# Side-chain replacements in a minibinder for a bacterial UPF0033 protein

The target is a bacterial UPF0033 domain-containing protein, possibly represented here by a single domain. The binder is a 63-residue minibinder.

Target sequence: MRAIETDIEDIIVARYLDLQGEVCPFTYVKTKLALELIESGDVLVIVLDQGEPIENVPRSVKDEGHHISKVERDGTAFKLWIRKV

Starting binder: SPYSEEEIEYIIRAIRIFIEYVRKGKASKEDRRRFLNFAEGFRGASDEIRRLVEELERAIAAQ

The site on the target comprises the loop residues V23, C24 and P25 and a neighbouring helical surface. That surface includes the aromatic and aliphatic F26, Y28, V29 and L33, along with charged residues such as K32, E52 and E64.

All structures and binding changes here are computed, and none has been checked by experiment. Each mutant is made from the best design so far, called the parent sequence. The starting binder cannot be placed on the target with confidence.

## Y10L, R13K and E20K

These three helix 1 replacements are predicted to leave the binder holding the target less tightly. They remove an aromatic ring, exchange one positive side chain for another and reverse a charge. Neither design has a reliable pose, so contacts cannot explain the loss.

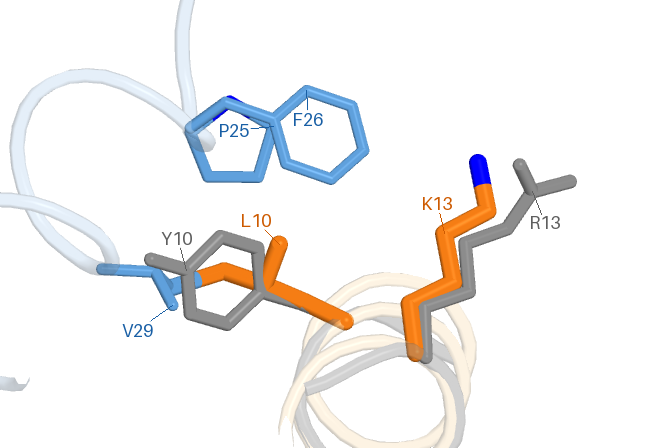
Y10L and R13K near target P25, F26 and V29, with the old binder laid onto the new pose, old side chains in gray, new ones in orange and target residues in blue. Here and below, any dashes link polar atoms that lie close in one sampled model; the text follows the consensus of the predictions, so the two can differ.

## D31M

When you put D31M into the binder, predicted affinity falls. A helix 2 carboxylate becomes a flexible, nonpolar side chain, but the binder's placement remains uncertain, and so does the cause.

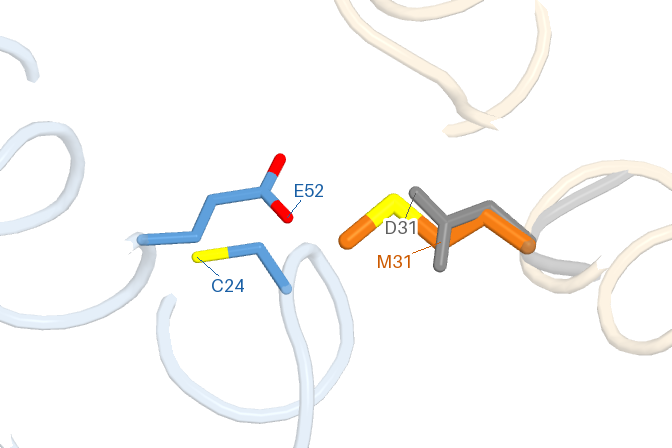
D31M near target C24 and E52, with the old binder laid onto the new pose.

## Y10K

Y10K yields a binder expected to grip less firmly than the parent sequence. A positive side chain replaces the aromatic one in helix 1, again with no trustworthy contacts to interpret. The starting binder remains the parent.

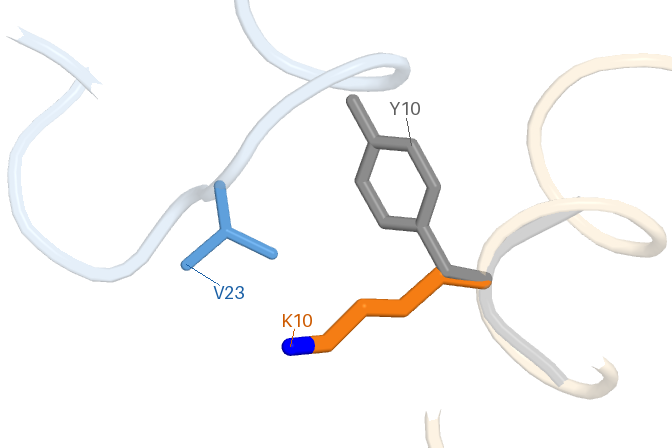
Y10K near target V23, with the old binder laid onto the new pose.

## I17V, Y21F and F42Y

Together, these replacements are predicted to make binding far tighter, and a well-defined pose appears. In binder helix 1, V17 rests against target V29, K32 and L33, while F21 meets target Y28. Binder Y42, in helix 2, makes no lasting contact.

Trimming a carbon at position 17 and a hydroxyl at 21 may let the helix settle against a largely nonpolar surface, though no single replacement can take the credit. All three are carried forward.

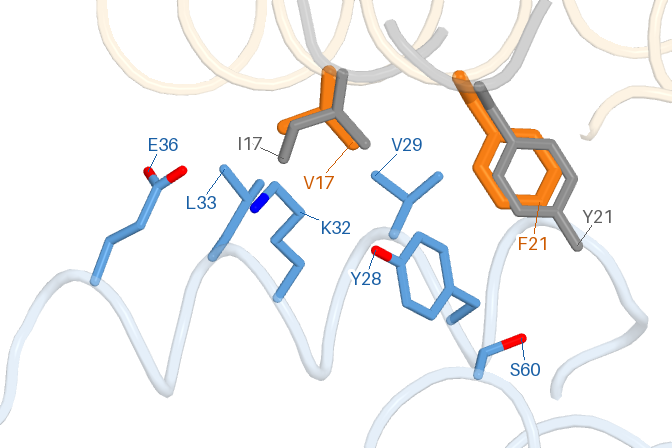
I17V and Y21F with target Y28, V29, K32, L33, E36 and S60.

## E9Q

With E9Q in the binder, computed affinity rises sharply. This helix 1 position has no steady contact with the target before or after losing its charge, so the effect is presumably indirect.

Elsewhere, binder F18 shifts from target F26 to P25, and binder R34 gains packing against target V23 and a salt bridge to E52. Binder E20 loses its salt bridge to target K32 but also escapes the like charge of target E64. The contacts do not show why Q9 would cause this adjustment. This mutant becomes the parent sequence.

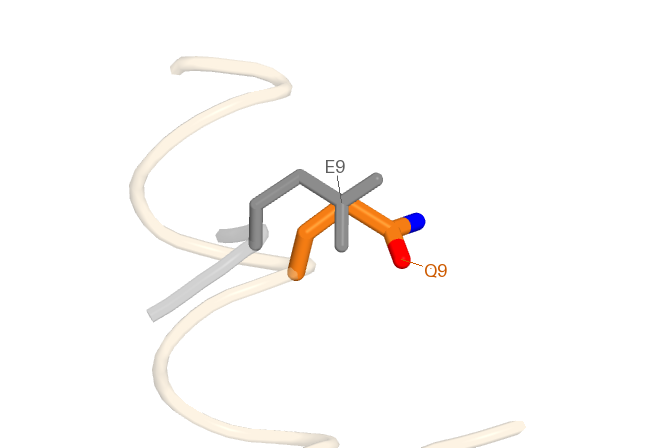
E9Q, with no target residue near enough to be drawn.

## F35S

F35S gives a far weaker modelled grip than the parent sequence. From helix 2, binder F35 covers target P25, F26 and V29, whereas serine only grazes P25. A small polar group probably leaves this hydrophobic patch underfilled, despite new contacts from binder F18 and F21. The parent keeps F35.

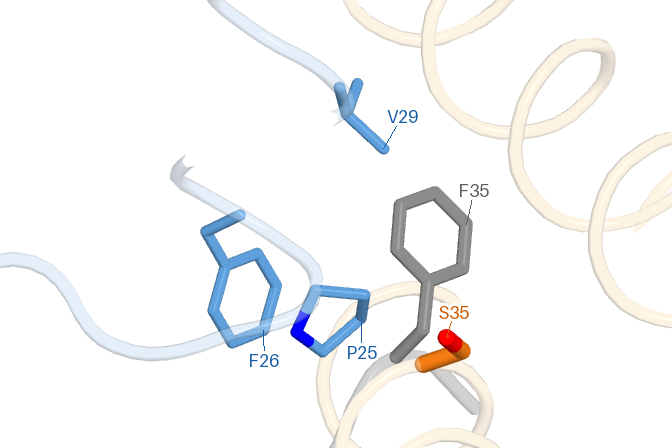
F35S with target P25, F26 and V29.

## F18L

F18L is predicted to leave the binder much less tightly bound. The original ring in helix 1 lies against target P25 and V29, and with leucine the binder no longer has a dependable pose. Leucine is also hydrophobic, which suggests that the ring's size or flat shape matters.

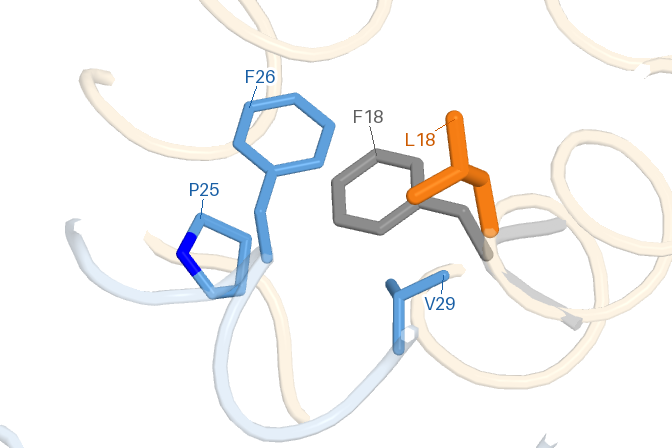
F18L with target P25, F26 and V29.

## F18T

When you put F18T into the binder, predicted affinity falls steeply. Threonine loses the ring's contact with target P25 and only brushes V29. Binder R34 also lets go of target V23 and E52, although binder E20 regains its salt bridge to target K32. Both replacements at position 18 suggest that phenylalanine helps seat the wider interface, and it stays.

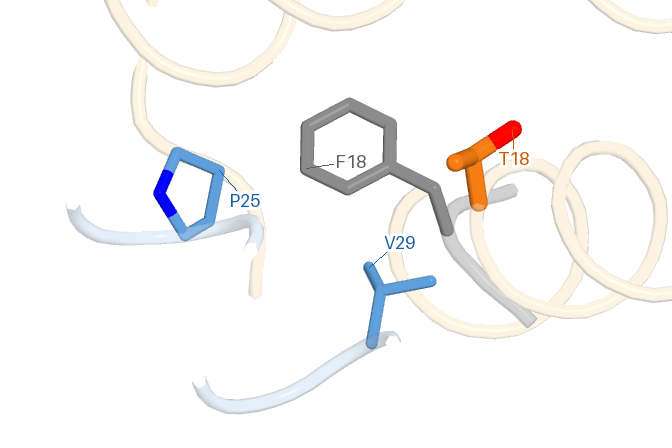
F18T with target P25 and V29.

## F35I

F35I yields a binder computed to grip less firmly than the parent sequence. Isoleucine keeps the contact with target P25 but loses F26 and V29, and the salt bridge from binder R34 to target E52 disappears. The setback is milder than with serine, consistent with nonpolar bulk doing part of the ring's job.

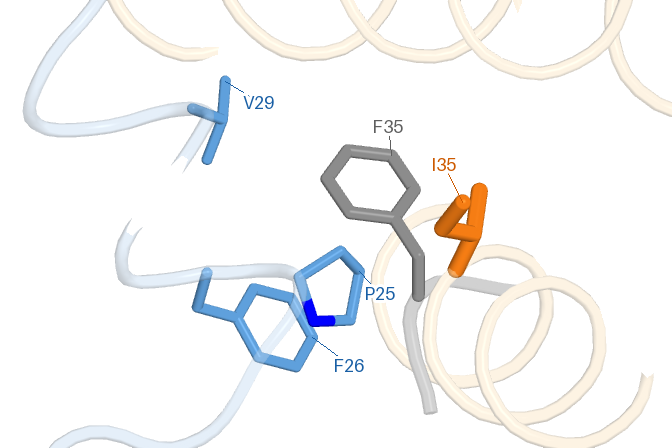
F35I with target P25, F26 and V29.

## A14V, R34K and F35M

This combination is expected to loosen binding greatly. In helix 1, binder A14 lightly touches target V29 and L33, while valine sits against V29.

In helix 2, lysine preserves R34's hydrogen bond to the target C24 backbone and its contact with P25, but loses target V23, F26 and the E52 salt bridge. Methionine retains only target P25 of F35's three partners. Thinner helix 2 packing is a plausible cause, but the three effects cannot be separated. None is carried forward.

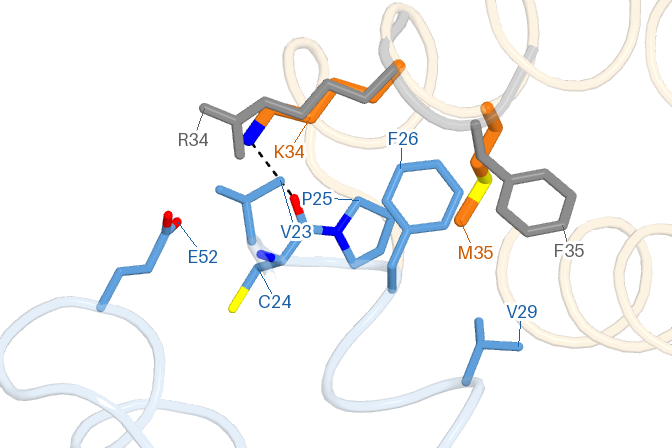
R34K and F35M with target V23, C24, P25, F26, V29 and E52.

## K26R

Put K26R into the binder and modelled affinity drops sharply. The lysine, in a binder loop, only skims target D63 and E64, whereas arginine forms a salt bridge with E64. Meanwhile, binder F18 moves from target P25 to F26, and binder R34 loses target V23 and E52. The new ion pair may pull the binder away from more valuable contacts.

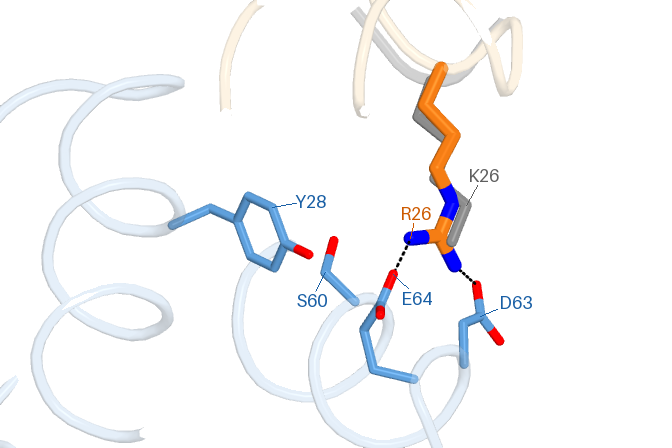
K26R with target Y28, S60, D63 and E64.

## Y10I, A14V and D31L

These replacements yield a far weaker predicted grip. In the parent sequence, binder Y10 leans on target L33, A14 grazes target V29 and L33, and D31 contacts target P25 close to the negative E52. Removing that like-charge pairing might seem helpful, yet the mutant cannot be placed reliably, and the contacts do not identify which change is costly.

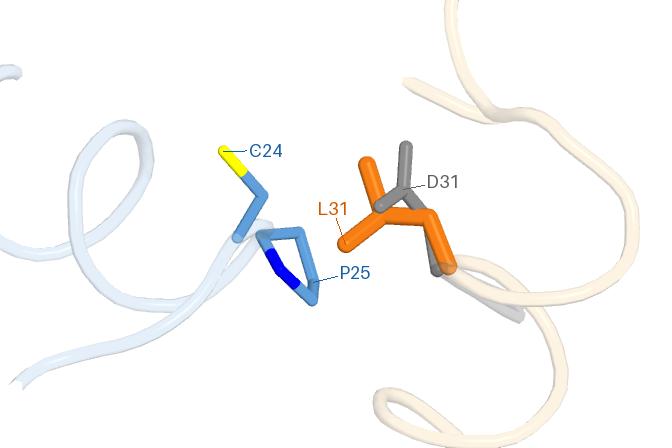
D31L near target C24 and P25, with the mutant laid onto the earlier design's pose.

## K24H

K24H is predicted to leave the binder holding on far less tightly. Binder K24, in helix 1, forms a salt bridge with target E64. Histidine, shorter and mostly neutral, makes no stable contact. Binder V17, F18 and R34 each lose a packing partner too, so the lysine may help anchor the whole pose.

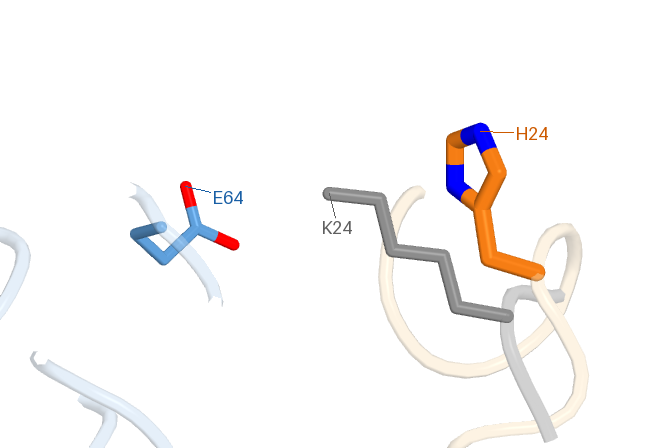
K24H with target E64.

## F21V

When F21V goes into the binder, computed affinity falls a long way. The helix 1 phenylalanine lies against target Y28, while valine finds no steady partner, probably because it is too short. Binder F18 again slips from target P25 to F26, and binder R34 loses target V23.

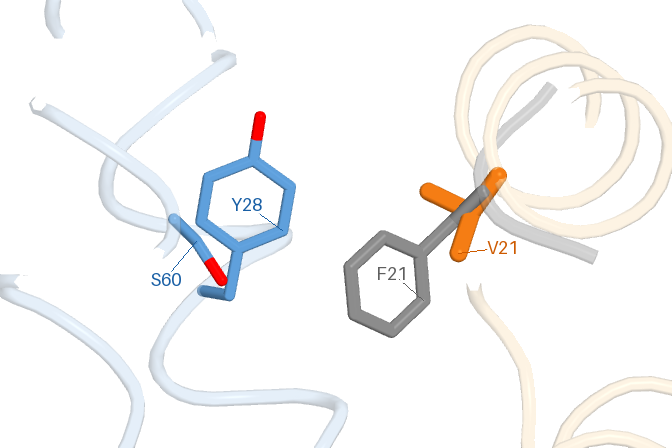
F21V with target Y28 and S60.

## V17A

V17A yields a binder predicted to grip about as firmly as the parent sequence. Alanine keeps valine's contact with target K32 but loses V29 and L33. Neighbours may compensate, since binder R13 now reaches target L33 and binder E20 pairs with target K32. With no clear gain, the parent keeps V17.

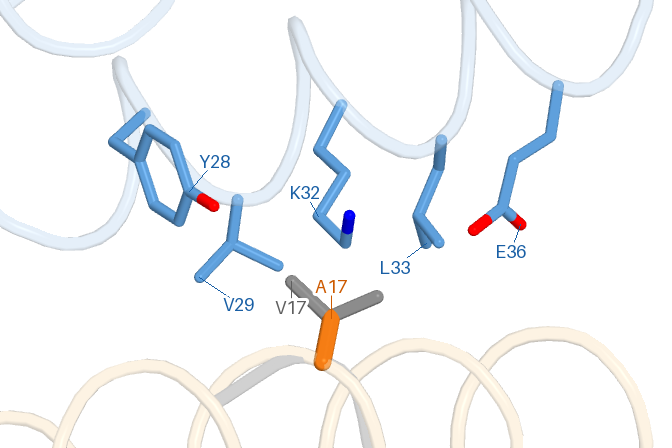
V17A with target Y28, V29, K32, L33 and E36.

## A14F

A14F is expected to make binding much weaker. Where alanine only brushes target V29 and L33, phenylalanine presses against F26, V29, K30 and L33, while binder R34 loses target V23. The added contacts do not explain the decline, though the bulky ring may wedge the binder out of its preferred position. Alanine stays.

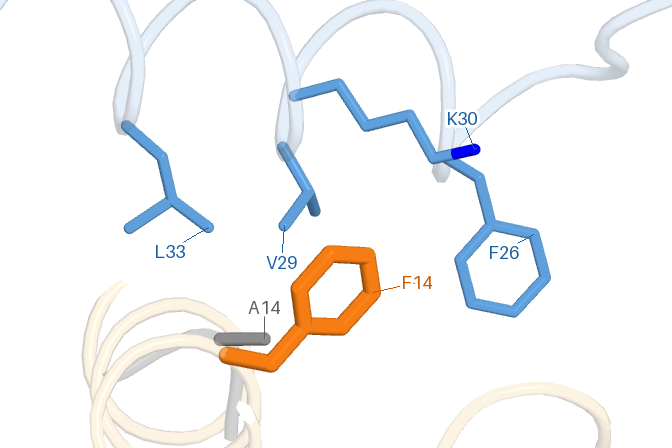
A14F with target F26, V29, K30 and L33.

## Y10R, F18V and R34M

With these three replacements, predicted affinity falls steeply and no reliable pose remains. They remove the tyrosine on target L33, the ring on target P25 and V29, and the arginine that engages the target loop and E52. The other position 18 mutants make F18V a suspect, but its share is not isolated here.

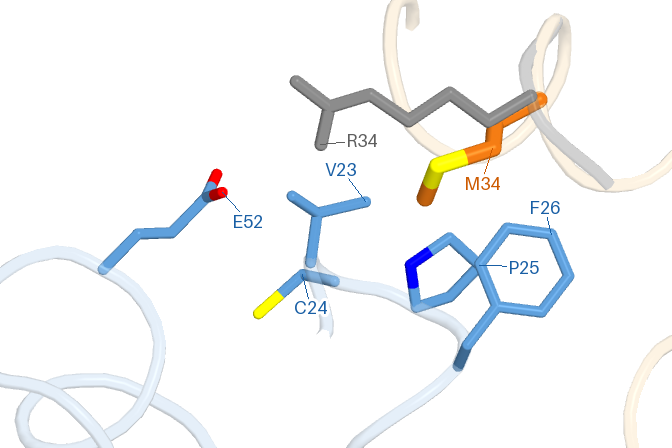
R34M near target V23, C24, P25, F26 and E52, with the mutant laid onto the earlier design's pose.

## What the target wants from a binder

The best design carries E9Q, I17V, Y21F and F42Y. It has a confidently modelled interface and is predicted to bind far better than the start.

Final binder: SPYSEEEIQYIIRAIRVFIEFVRKGKASKEDRRRFLNFAEGYRGASDEIRRLVEELERAIAAQ

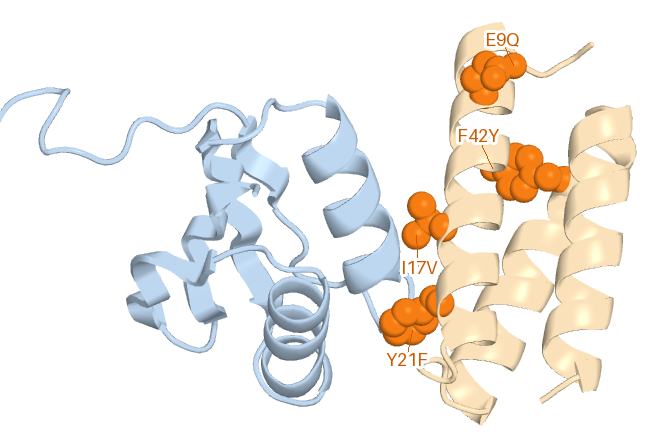
The final complex, with the target in pale blue, the binder in pale orange and side chains that differ from the start as orange spheres.

The predictions favor an aromatic core, with binder F18 and F35 over the target patch formed by P25, F26 and V29, and binder F21 against target Y28. Every smaller side chain tried at these positions fares worse. Binder F38 on target F26 and Y10 on target L33 extend the packing, although neither is changed alone in this pose. Small side chains suit the positions nearby: alanine at 14, and valine or alanine at 17.

Around this core, the predictions favor long, positive side chains. Binder K24 pairs with target E64, and binder R34 reaches target E52 and the C24 backbone, though R34 is only ever replaced alongside other residues. Away from the interface, glutamine is preferred to glutamate at binder position 9.

The changes predicted to be worth avoiding are shrinking the core rings, putting a large ring at 14, giving up the salt bridge at 24 and placing arginine at 26. Against this target, an added contact can accompany weaker predicted binding, so check each replacement for what happens to the rest of the interface, especially around binder F18 and R34.